# An antibody Fv against a fungal bZIP domain-containing protein

The surface our binder covers is made of two helical stretches of a bZIP domain-containing protein from Sordariomycetes. Glutamates and polar side chains lie there alongside leucines and other nonpolar residues. Every structure and change in binding here is a computer prediction, not an experimental observation.

The target sequence: MNQSTQALQKRLSEAIAEHGKKQEELNEILEFLETIDNADLDQMSGSASSARNRRRKAKTQTVRDEKDRYEKKRDDLEVAMARMLEKIYEIKEALNSEAH

The starting Fv: VH: QVQLKQSGPGLVQPSQSLSITCTVSGFSLTSNNVHWVRQSPGKGLEWLGVIKSNGITVYNTPFTSRLSINKDNSKSQVFFKMNSLQSNDTAIYYCARGGPKYSSYFDYWGQGTLVTVSA VL: DILLTQSPVILSVSPGERVSFSCRASQSIIFMLHWYQQRTNGSPRLLIKYVIQLEDGIPSRFSGSGSGTDFTLSINSVESEDIADYYCQQQNRKPYTFGAGTKLELK

Numbering runs sequentially along each chain, without an antibody numbering scheme. Each variant is made from, and compared with, the working design: the best so far.

## CDR-H3 and the VL loops

We begin with VH Y102T/VL I30R, which ranks lower. The CDR-H3 tyrosine lies against target N27, E28 and E31, which threonine only grazes. In CDR-L1, arginine adds a salt bridge to the existing contact with target E78, but comes close to target R74. Lost packing, charge repulsion or both may be responsible.

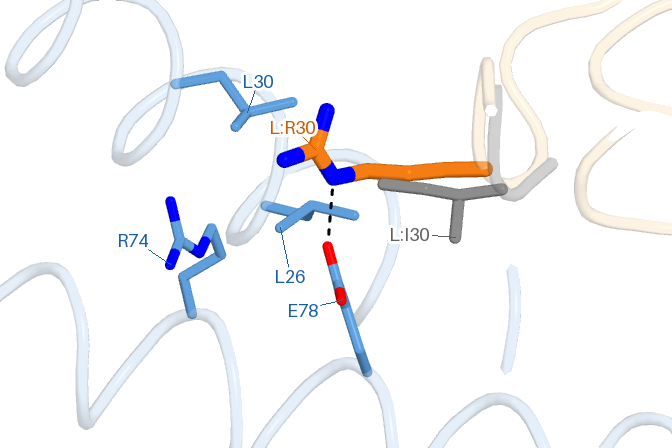
VL I30R near target L30, R74 and E78, with the old side chain gray, the new one orange and target residues blue. The close-ups each come from a single predicted structure, whose polar contacts are dashed; the discussion ignores those that don't recur across predictions.

With VL I30V/Y50H, the ranking is essentially unchanged. Valine still rests on target E78. In CDR-L2, histidine keeps tyrosine's contact with target Q23 and hydrogen bond to N27, so another polar ring seems able to do this job. We stay with the starting design.

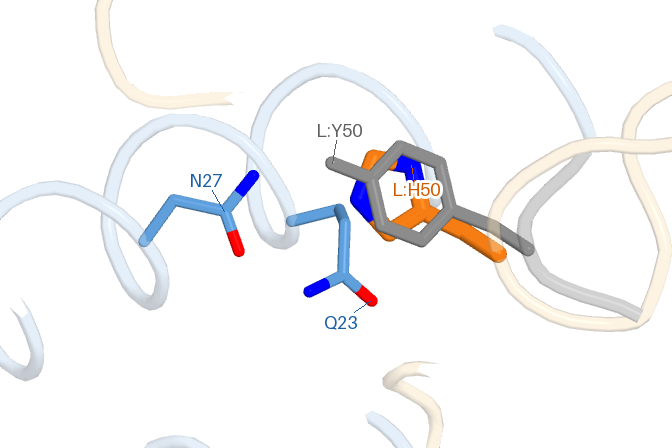
VL Y50H beside target Q23 and N27.

VH Y102F/VL F31I ranks far lower. The model cannot place this Fv reliably, so we know only the old contacts. VL F31, in CDR-L1, covers target M81, A82 and L85, a nonpolar patch that isoleucine may fill poorly. The simultaneous loss of the VH tyrosine's hydroxyl leaves the cause open.

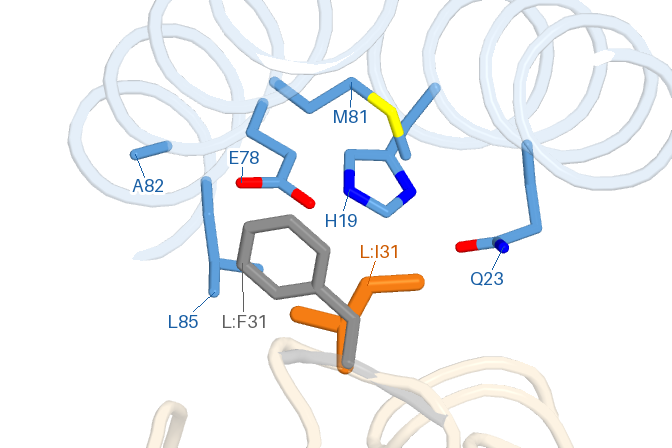
VL F31I laid onto the earlier design's pose, near target M81, A82 and L85.

Next, VL M32L/Q91R ranks lower, also without a dependable pose. The methionine touches target Q23 and L26, while the CDR-L3 glutamine just brushes N27. A branched leucine or a long, charged arginine could be awkward here.

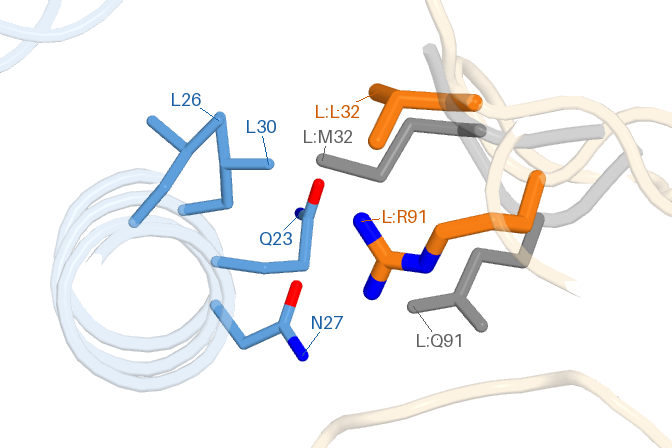
VL M32L/Q91R with target Q23, L26, N27 and L30.

Pairing that arginine differently, VL I52R/Q91R ranks far lower. Its placement is uncertain, but VL I52 in CDR-L2 had leaned on target H19 and L85, and a charge is plausibly unwelcome against leucine. Q91R is shared by both of these losses, though it never appears alone.

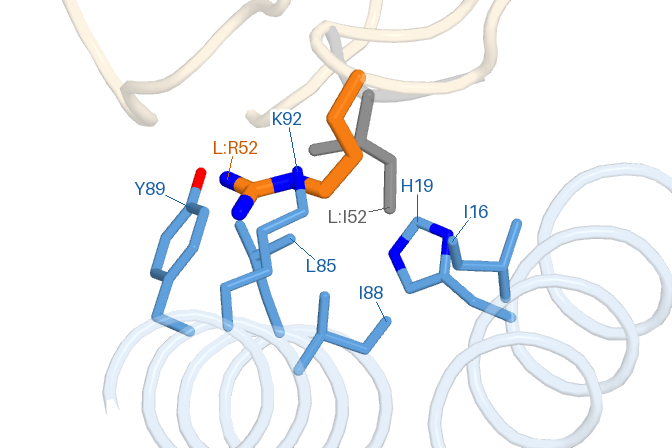
VL I52R laid onto the earlier design's pose, near target H19, L85 and Y89.

## Around target E31 and E34

VH K52R/VL M32A ranks higher and becomes the working design. In CDR-H2, arginine preserves lysine's salt bridge to target E31. Alanine gives up methionine's contacts, yet others appear: VL I30 meets target L26, VL R93 pairs with target D37, and VL K94 with target E31. The smaller side chain may let the loops settle differently, though either mutation could supply the gain.

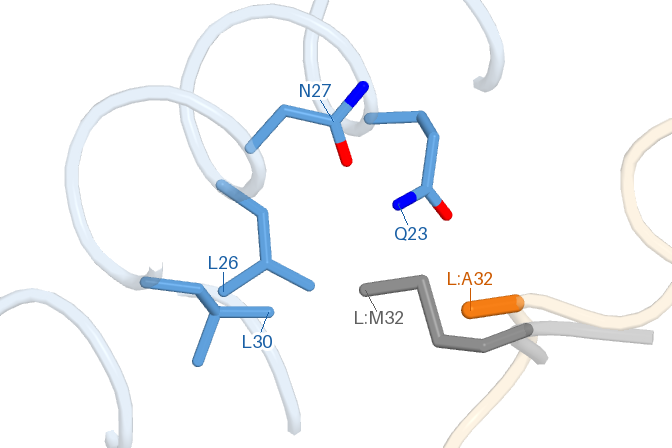
VL M32A near target Q23, L26, N27 and L30.

The variant VH Y102W/VL K94S ranks far lower, and its pose is unresolved. Serine cannot make the salt bridges that VL K94, in CDR-L3, forms with target E31 and E34. Tryptophan may also be too bulky where tyrosine meets target E28 and E31.

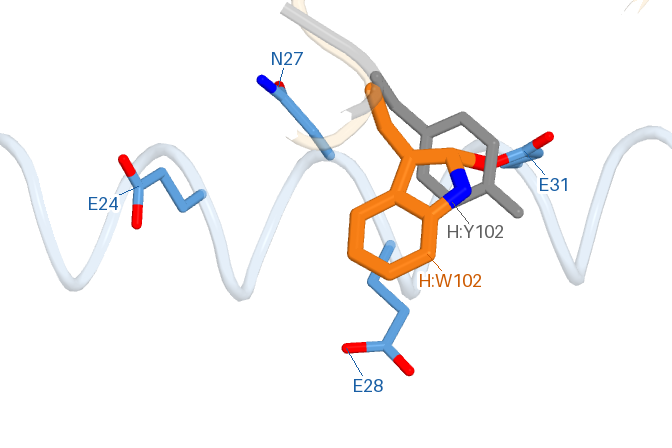
VH Y102W beside target N27, E28 and E31.

VH Y102L/VL V51L ranks higher, and we carry both mutations forward. The VH leucine lies along target N27, E28 and E31, so an aromatic ring appears dispensable there. In CDR-L2, where valine only skimmed target Y89, leucine reaches target L85. VL F31 gains target L26, and the VL G64 backbone hydrogen-bonds to target K92. Better fit may outweigh the losses: VL I30 leaves target L26, and the salt bridges from VH K101 to target E28 and VL R93 to target D37 disappear.

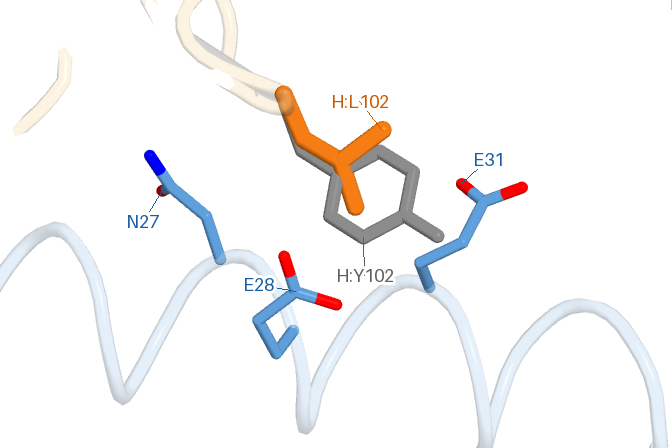
VH Y102L with target N27, E28 and E31.

## Target N27 and its neighbors

VH S103H/VL Y50R ranks far lower. Both original residues, the CDR-H3 serine and the CDR-L2 tyrosine, hydrogen-bond to target N27. Replacing them together may disrupt that arrangement, but no trustworthy pose is available to check.

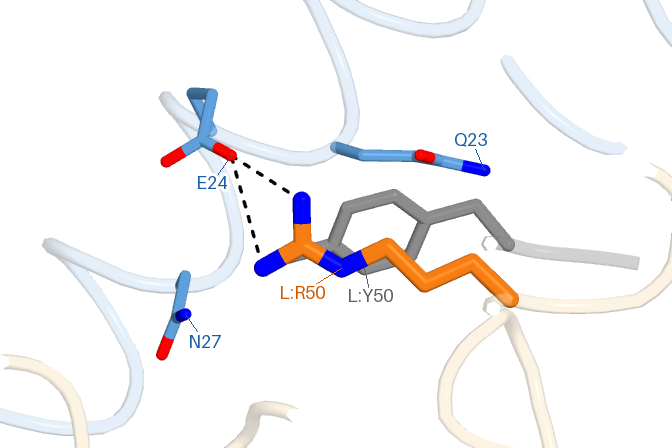
VL Y50R near target Q23, E24 and N27.

Far lower, too, ranks VH S103N/VL I52T, which the model cannot position with confidence. VL I52 now nestles against target L85, I88 and Y89, where threonine offers less nonpolar surface. Asparagine can hydrogen-bond, but may not reproduce serine's geometry at target N27.

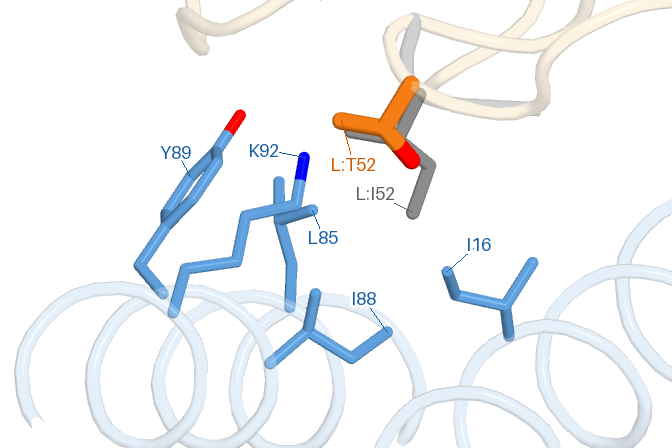
VL I52T laid onto the earlier design's pose, near target L85, I88 and Y89.

For VH R52M/S103R, the result is a far lower rank. Methionine loses the salt bridge to target E31. The new arginine pairs with target E24, but touches N27 without serine's hydrogen bond. VH L102 also loses target N27, and VL F31 loses target H19 and A82. The new charge pair apparently cannot compensate.

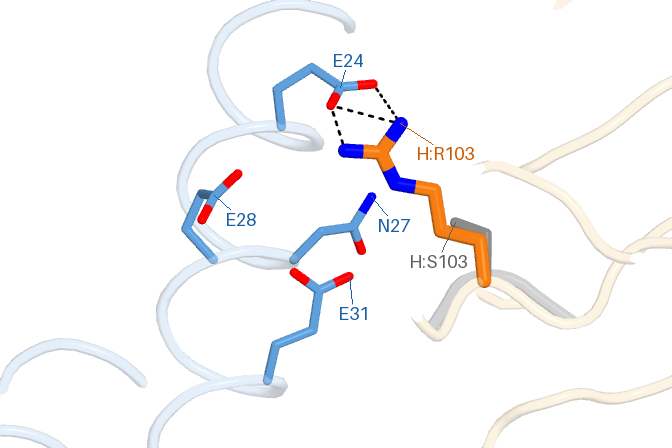
VH S103R with target E24, N27, E28 and E31, the old binder laid onto the new pose.

## CDR-L3 and the target's glutamates

VH K101Y/VL K94Y ranks far lower and leaves the binding geometry uncertain. VH K101, in CDR-H3, hardly reaches target E28, whereas VL K94 bridges to target E31 and E34. Removing two positive charges beside this acidic stretch is a plausible cause.

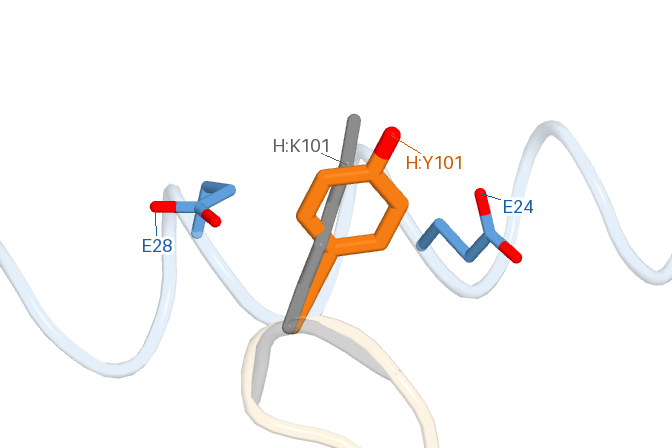
VH K101Y laid onto the earlier design's pose, near target E24 and E28.

VL Q91E/K94R ranks lower. Arginine retains the salt bridges to target E31 and E34. Glutamate, however, loses the hydrogen bond that glutamine makes to target N27 in the working design, and VL F31 loses target L26. The contacts point toward Q91E, without isolating it.

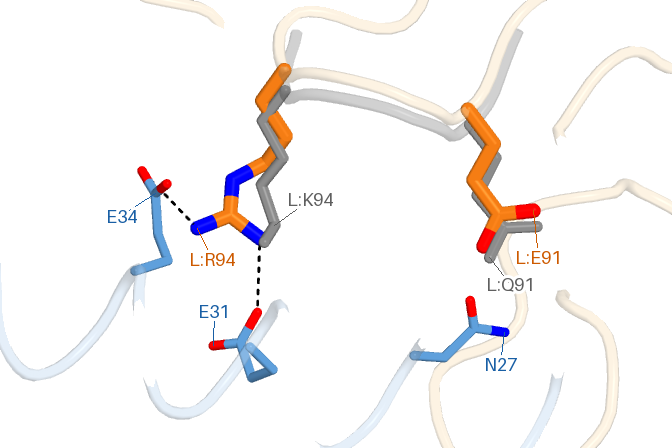
VL Q91E/K94R with target N27, E31 and E34.

VL I30W/N92R ranks higher, giving us a new working design. Tryptophan takes over the contact with target E78. In CDR-L3, asparagine had no lasting partner, while arginine lies across target L30 and forms a salt bridge to E78. These additions, or the broader ring, seem to offset arginine's nearness to target R74 and the loss of VL F31's contact with target L26.

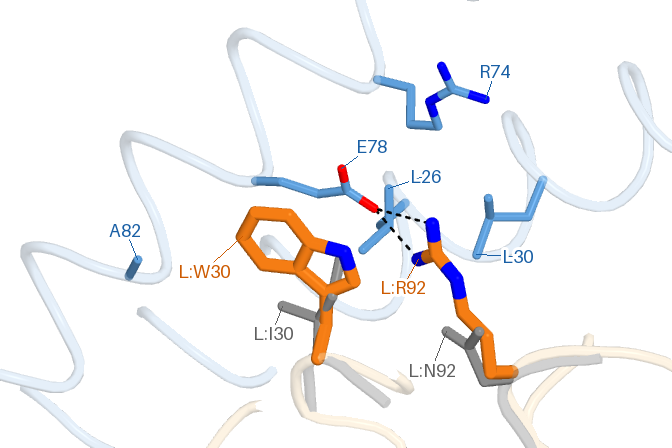
VL I30W/N92R near target L30, R74 and E78.

## Across both helices

VH R52E/VL Y50R ranks lower. The charge reversal replaces a salt bridge to target E31 with likely repulsion. The VL arginine touches target G20 and Q23 but lacks tyrosine's hydrogen bond to N27. New contacts, from VH K101 to target E24 and VL I52 to target I16, seem insufficient in return.

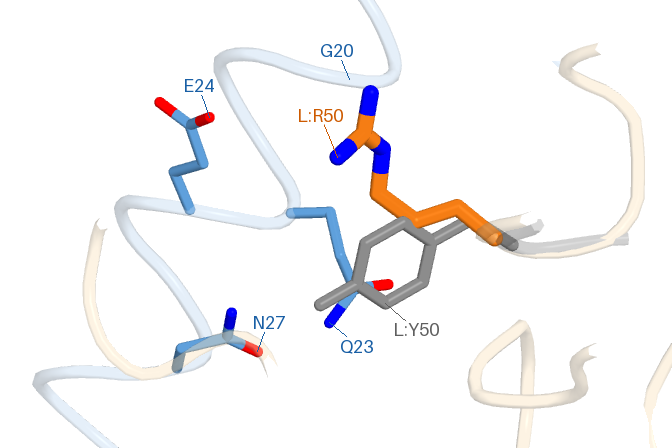
VL Y50R with target G20, Q23, E24 and N27.

With VL F31K/R92V, the design ranks far lower and has no reliable pose. Lysine puts a charge where phenylalanine covered target H19, M81, A82 and L85, and valine cannot form a salt bridge to target E78. Either could be costly.

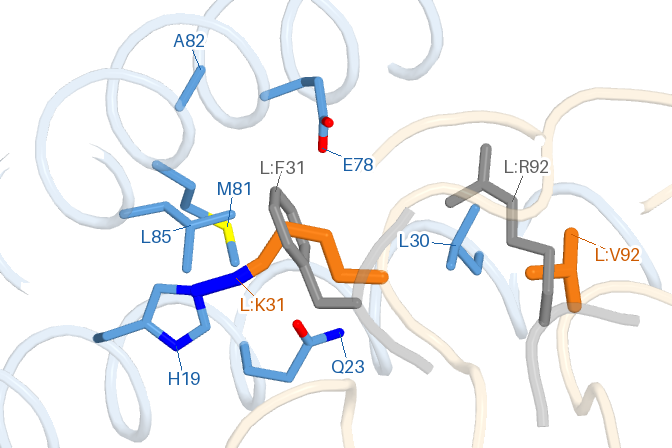
VL F31K/R92V near target L30, E78, M81 and L85.

VL F31Q/R92K ranks far lower. Glutamine hydrogen-bonds to target H19 and the M81 backbone, but gives up the ring's packing against M81 and A82. Lysine keeps target L30 without bridging to E78. VL W30 gains a hydrogen bond to target E78, while VL I52 loses target Y89. Added hydrogen bonds apparently do not repay the lost packing and charge pairing.

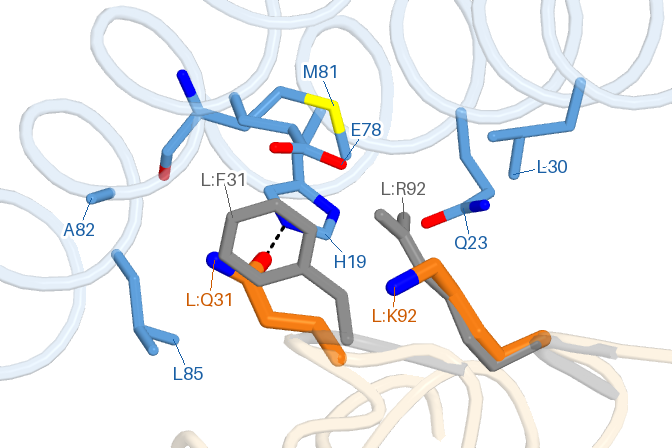
VL F31Q/R92K near target H19, L30, E78, M81 and L85.

## The whole interface

The best design carries VH K52R/Y102L and VL I30W/M32A/V51L/N92R. It ranks far higher than the start, and its predicted interface is a confident one.

Its sequence: VH: QVQLKQSGPGLVQPSQSLSITCTVSGFSLTSNNVHWVRQSPGKGLEWLGVIRSNGITVYNTPFTSRLSINKDNSKSQVFFKMNSLQSNDTAIYYCARGGPKLSSYFDYWGQGTLVTVSA VL: DILLTQSPVILSVSPGERVSFSCRASQSIWFALHWYQQRTNGSPRLLIKYLIQLEDGIPSRFSGSGSGTDFTLSINSVESEDIADYYCQQQRRKPYTFGAGTKLELK

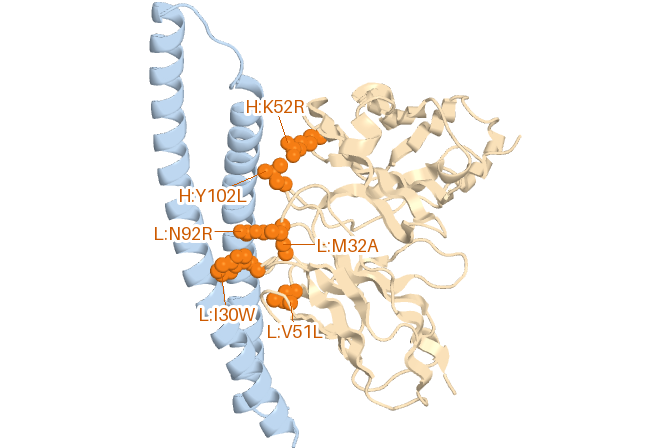
The final complex, with the target pale blue, the binder pale orange and side chains that differ from the start as orange spheres.

So what does this target want? Mutations came in pairs, so preferences at single positions remain inferences.

The predictions favor nonpolar cover over target M81, A82, L85, I88 and Y89, supplied by phenylalanine at VL 31, leucine at VL 51 and isoleucine at VL 52. Framework residues VL S65 and G66 also hold target Y89. Leucine suits VH 102, and a small alanine is accommodated at VL 32.

They favor positive side chains facing the glutamates: arginine at VH 52 for target E31, lysine at VL 94 for E31 and E34, and arginine at VL 92 for E78, which VL W30 also covers. Around target N27, they favor neutral hydrogen-bonding partners: VH S103, VL Q91, and tyrosine or perhaps histidine at VL 50.

The predictions argue against putting polar or charged residues on the nonpolar patch, removing the positive charges that pair with target E31 and E34, or trading the hydrogen bonds to target N27 for charged side chains.